Biochemist: The target is a RidA family protein from the Bacteroidota/Chlorobiota group: MQRAAITDAKTIGPYSPAQQVGNFLFVSGQIGLNTLTGKLESQDIETETRQVLVNLMGILQSAGYDSSNVVSTNVYLKDINDFVKMNVVYAKYFQEGNYPTRATVQVAALPKDARIEISAIAYKSNKK

The starting antibody Fv is: VH: EVQLQQSGPELVKPGASVKISCKASGYTFSSYFLHWVKQSHGKSLEWVGYTVLKYGYAGYNQKFKSKATLTLDNSSRTAYMELRSLTSEDSAVYYCVREPASLSPDGFEYWGQGTTLTVSS VL: DIKMTQSPSSMYASLGERVTITCKASQGILNFISWFQQKPGKSPKTLIYRSSNLADGVPSRFSGSGSGQDYSLTISSLEYEDMGIYYCLQDAFHPMTFGAGTKLELK

Structural biologist: All structures and binding effects here are predictions rather than measurements, and may be mistaken.

Biochemist: Numbering each chain sequentially, what does heavy-chain Y57->S + L103->I do?

Structural biologist: Y57 hydrogen-bonds to target E46 and lies against K85 and V88; L103 meets target Y93 and F94, with backbone bonds to K92 and F94. Predicted binding is essentially unchanged. Both replacements only graze the target, but the antibody shifts, and new contacts with target T47, V88 and V89 may compensate.

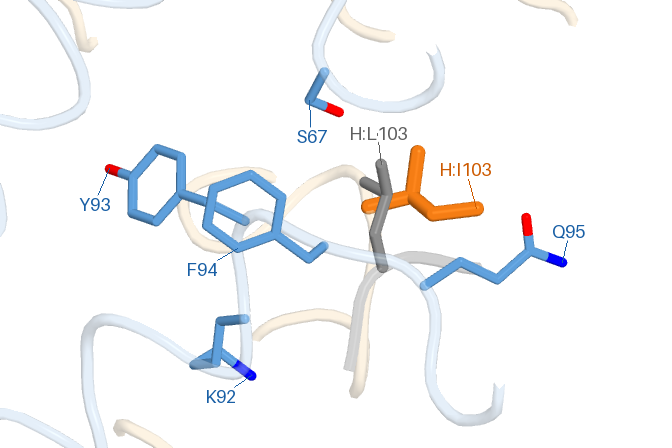
Heavy-chain L103->I near target K92, Y93, F94 and Q95, with the old side chain gray, the new orange and target residues blue. In every panel, a dashed line is a polar contact in that particular model; only those that persist from model to model count as bonds in the text.

Biochemist: And heavy-chain Y50->F + S102->V with light-chain G28->R + L30->V?

Structural biologist: Y50 touches target V88, S102 bonds to target E96's backbone, and L30 rests on target V54, M57 and G58; G28 has no stable contact. Predicted affinity is much lower. No reliable placement emerges, and the responsible edit is unclear.

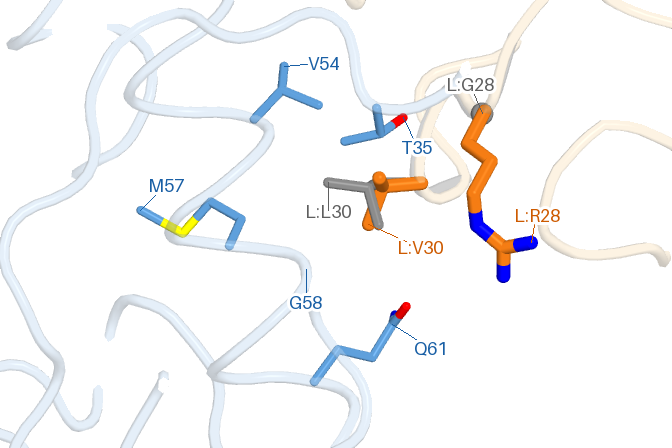
Light-chain L30->V + G28->R, overlaid on the template's pose, near target T35, V54, M57 and Q61.

Biochemist: What about heavy-chain L103->N with light-chain A92->D?

Structural biologist: L103 and A92 both meet target Y93, the alanine through a backbone hydrogen bond. The pair comes out far behind in the prediction. Its binding geometry is uncertain; polar groups may be costly beside that aromatic ring.

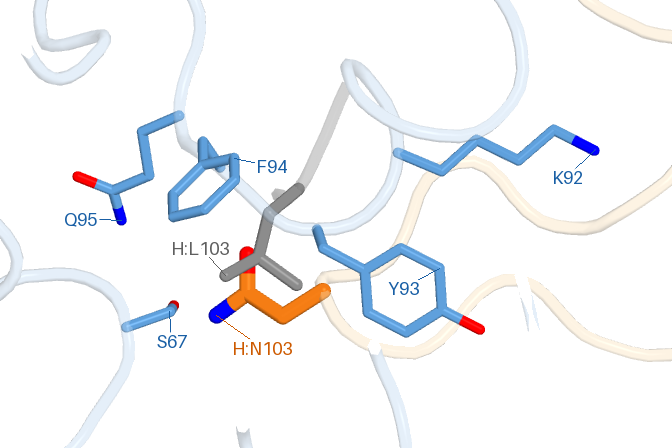
Heavy-chain L103->N beside target K92, Y93 and F94.

Biochemist: Next, heavy-chain Y57->R + S102->D?

Structural biologist: These residues hydrogen-bond to target E46 and target E96's backbone, respectively. The predicted effect is strongly negative. With no dependable structure, I can only suggest repulsion: arginine near target K85, or aspartate near E96.

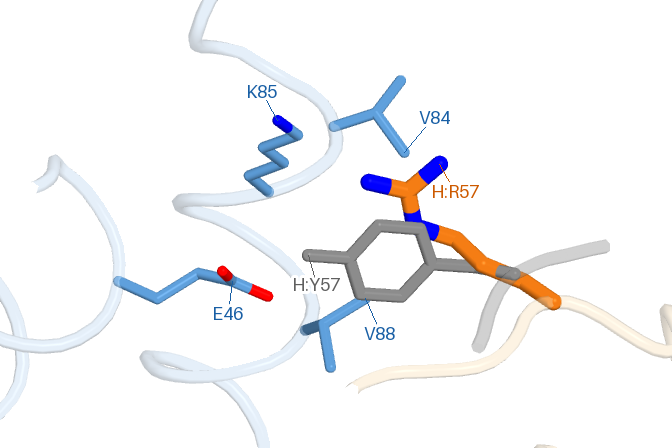
Heavy-chain Y57->R, overlaid on the template's pose, near target E46, K85 and V88.

Biochemist: How does light-chain L30->F + A92->L fare?

Structural biologist: L30 sits against the target helix carrying V54, M57 and G58, while A92's backbone bonds to target Y93. Predicted binding is sharply reduced. The complex is poorly defined, perhaps because the larger side chains crowd the helices.

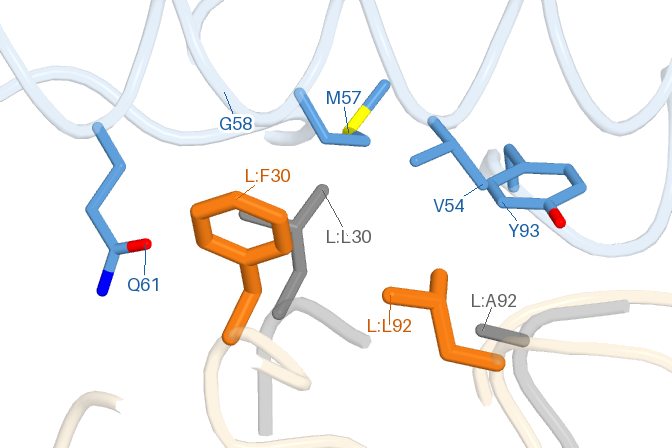
Light-chain L30->F + A92->L near target V54, M57, G58 and Y93.

Biochemist: And heavy-chain Y55->F + Y57->W?

Structural biologist: Both tyrosines lean on target V88, and Y57 also reaches target E46 and K85. This variant falls far behind in the prediction. It has no convincing placement; tryptophan's bulk or either lost hydroxyl could matter.

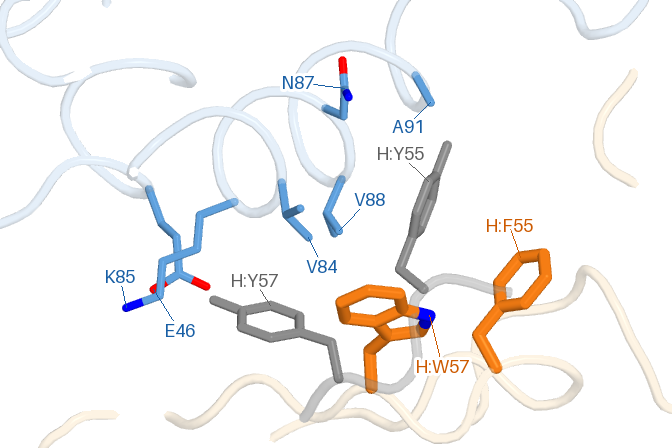
Heavy-chain Y55->F + Y57->W, overlaid on the template's pose, near target E46, K85 and V88.

Biochemist: What happens with heavy-chain S102->P and light-chain F93->Y?

Structural biologist: S102 bonds to target E96's backbone, and F93 covers target Q51 and V54. Affinity is predicted to be far lower. The arrangement is unresolved, though proline could distort the loop, or the added hydroxyl could fit poorly.

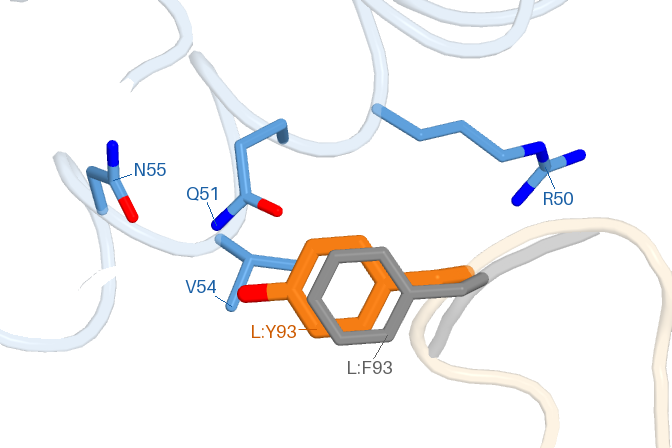
Light-chain F93->Y, overlaid on the template's pose, near target R50, Q51 and V54.

Biochemist: Now heavy-chain Y55->F + A101->V?

Structural biologist: Y55 contacts target V88, while A101 only brushes target A91 and K92. Predicted binding is improved, making this the template. F55 touches target N87 and V88, V101 forms a backbone bond with target K92, and heavy-chain S102 gains a bond to target Y99. Valine may steady the CDR-H3 loop, though the edits' contributions are inseparable. In hindsight, tryptophan is the likelier problem in round six.

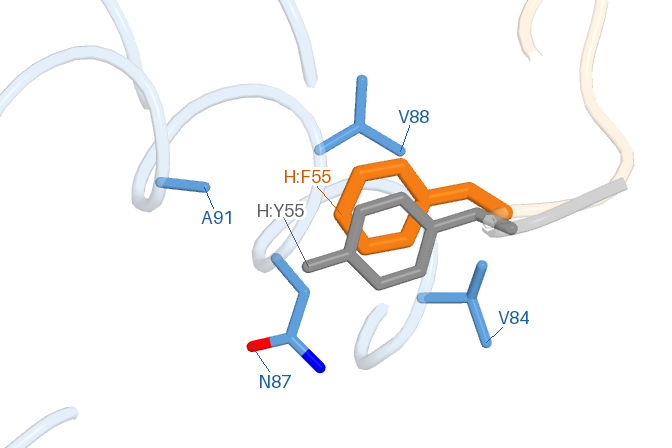
Heavy-chain Y55->F beside target V84, N87, V88 and A91.

Biochemist: From there, heavy-chain Y57->Q with light-chain D91->E?

Structural biologist: Y57 bonds to target E46 and touches K85; D91 holds target K92 through a salt bridge and a backbone hydrogen bond. The predicted effect is negative. Q57 merely touches target E46, and E91's backbone bonds to target R50 instead. The lost salt bridge may contribute, suggesting that keeping the charge does not preserve the geometry.

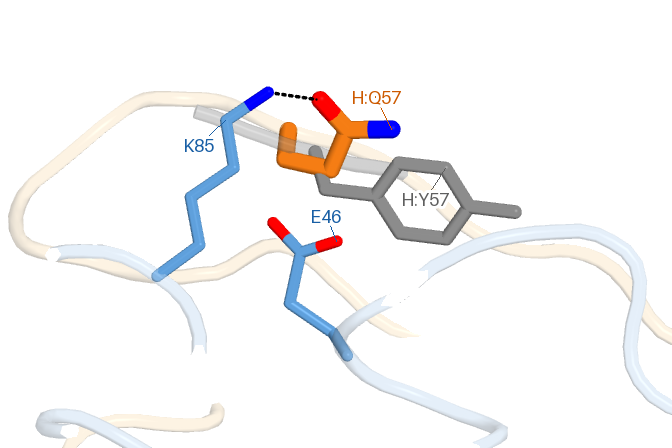
Heavy-chain Y57->Q near target E46 and K85, with the template overlaid on the new pose.

Biochemist: What about heavy-chain L103->I with light-chain L30->V?

Structural biologist: L103 lies along target Y93, F94 and Q95, its backbone bonded to K92 and F94; L30 contacts target V54, M57 and G58. Predicted affinity is much higher, and both edits enter the template. I103 keeps that packing, with backbone bonds now to target F94 and E96. V30 retains target V54 and M57 and adds Q61, including a backbone hydrogen bond. These beta-branched side chains may seat their loops better. Each appeared earlier in a variant without a gain, so context seems to matter.

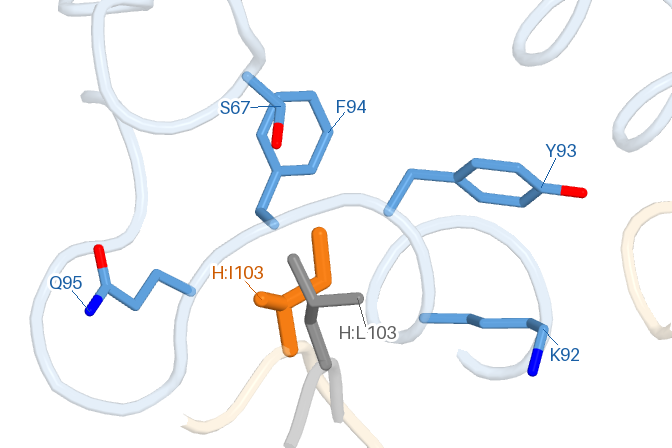
Heavy-chain L103->I beside target K92, Y93, F94 and Q95.

Biochemist: And light-chain F32->L + D91->L?

Structural biologist: F32 rests on target K92 and Y93, and D91 salt-bridges that lysine. Predicted binding stays about level, so the template stands. L32 keeps target Y93, L91's backbone bonds to target K92, and light-chain F93 gains target R50. The salt bridge therefore looks replaceable and is unlikely to explain round nine alone.

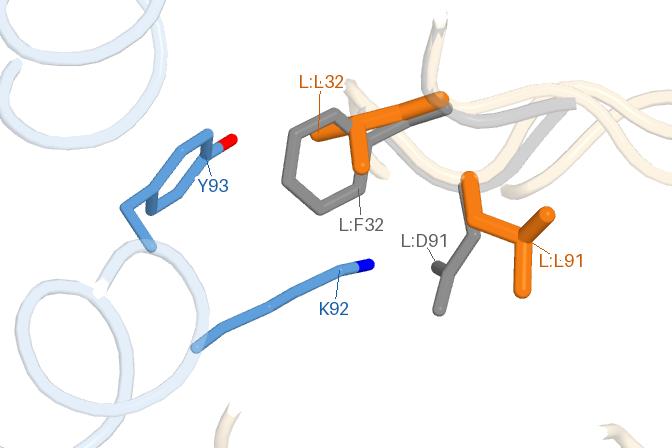
Light-chain F32->L + D91->L beside target K92 and Y93.

Biochemist: How about heavy-chain S102->R with light-chain A92->Q?

Structural biologist: S102 hydrogen-bonds to target Y99 and A91's backbone, and touches E96; A92's backbone bonds to target Y93. The prediction puts this far behind. No trustworthy complex emerges, possibly because long side chains cannot fit where small ones sat.

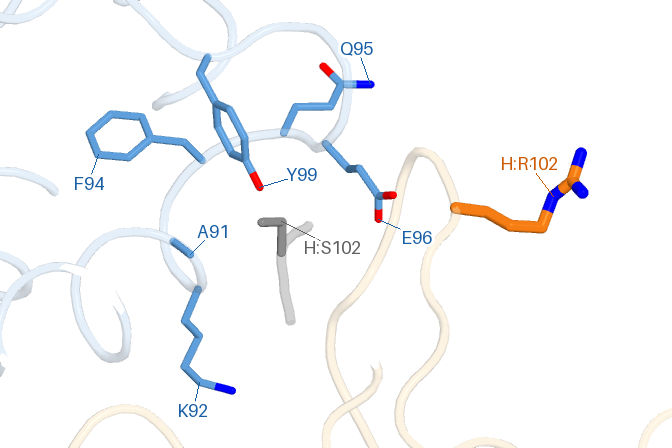
Heavy-chain S102->R, overlaid on the template's pose, near target A91, E96 and Y99.

Biochemist: Then heavy-chain S31->K + K54->R + E109->T with light-chain F93->L?

Structural biologist: S31 skims target E96, K54 skims target Y99, E109 has no lasting contact, and F93 covers target Q51 and V54. The set comes out ahead in the prediction and becomes the template. K31 salt-bridges target E96, and L93 extends its packing to target R50; R54 and T109 make no persistent contact. Heavy-chain Y50 trades target V88 for a bond to R50, while heavy-chain V52 picks up V88. Charge pairing and leucine's flexibility are plausible contributors, but neither is isolated.

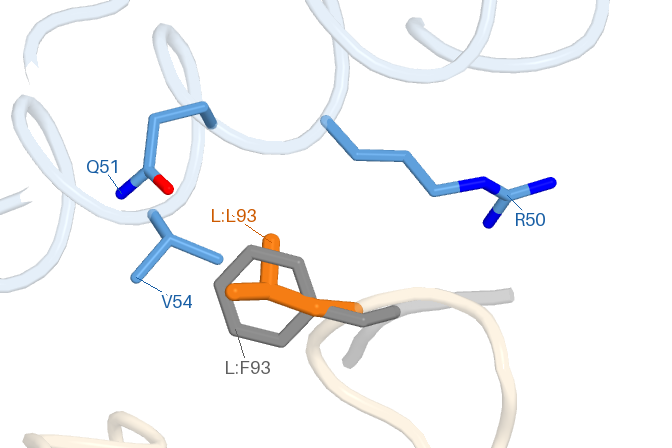
Light-chain F93->L beside target R50, Q51 and V54.

Biochemist: And heavy-chain F55->Y + E99->S with light-chain A92->D + H94->F?

Structural biologist: F55 touches target V84 and V88, E99 salt-bridges target K92, A92's backbone bonds to target Y93, and H94 bonds to target R50. Predicted binding is reduced. Y55 contacts target N87 and V88, S99 loses its partner, and F94 only grazes target E46 and V89. New salt bridges, light-chain D92 to target R50 and heavy-chain R54 to target E96, apparently fail to offset the losses.

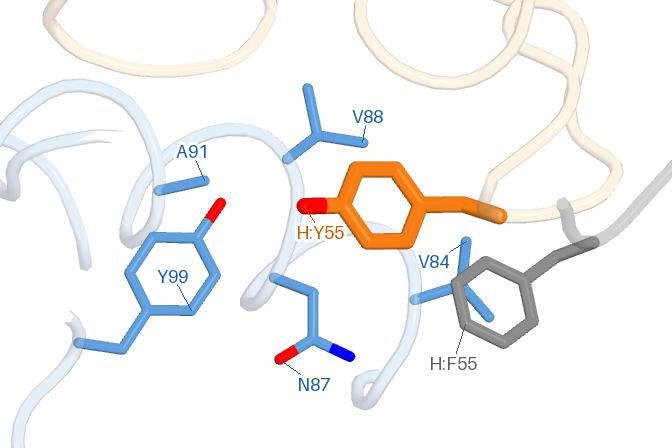
Heavy-chain F55->Y near target V84, N87 and V88, with the template overlaid on the new pose.

Biochemist: Which design is best overall?

Structural biologist: The round-thirteen template, far ahead of the start in predicted affinity and with a confidently modelled interface. It carries heavy-chain S31->K + K54->R + Y55->F + A101->V + L103->I + E109->T and light-chain L30->V + F93->L.

Its sequence is: VH: EVQLQQSGPELVKPGASVKISCKASGYTFSKYFLHWVKQSHGKSLEWVGYTVLRFGYAGYNQKFKSKATLTLDNSSRTAYMELRSLTSEDSAVYYCVREPVSISPDGFTYWGQGTTLTVSS VL: DIKMTQSPSSMYASLGERVTITCKASQGIVNFISWFQQKPGKSPKTLIYRSSNLADGVPSRFSGSGSGQDYSLTISSLEYEDMGIYYCLQDALHPMTFGAGTKLELK

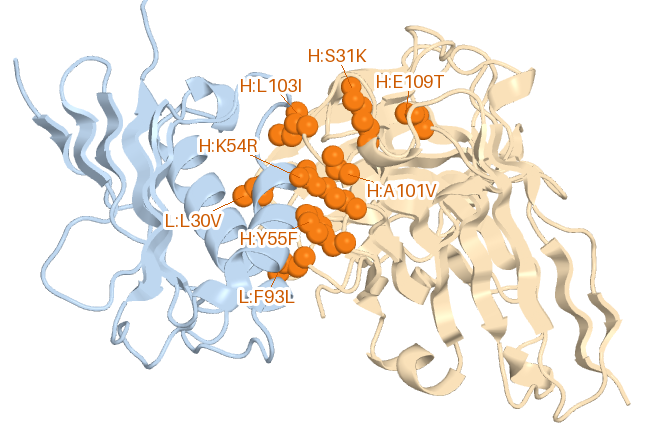
The final complex, with the target pale blue, the antibody pale orange and side chains differing from the start as orange spheres.

Biochemist: So what does this target want?

Structural biologist: The predictions favor compact hydrophobic residues at light-chain 30 and 93 against the target's R50-to-Q61 helix, and heavy-chain aromatics at 33, 55 and 57 around target V84, K85 and V88. In heavy-chain CDR-H3, they favor beta-branched V101 and I103, bonding through their backbones to the target's K92-to-E96 stretch, with small, polar S102 between them reaching target Y99.

Polar partners complete the modelled interface: heavy-chain K31 for target E96, heavy-chain E99 for target K92, and heavy-chain Y50 and light-chain H94 for target R50. Light-chain 32 and 91 together tolerate leucine.

The predictions discourage replacing heavy-chain S102 or light-chain A92, enlarging light-chain 30, making heavy-chain 103 polar, and putting arginine, tryptophan or glutamine at heavy-chain 57. Those edits all come in combinations, so each warning is provisional.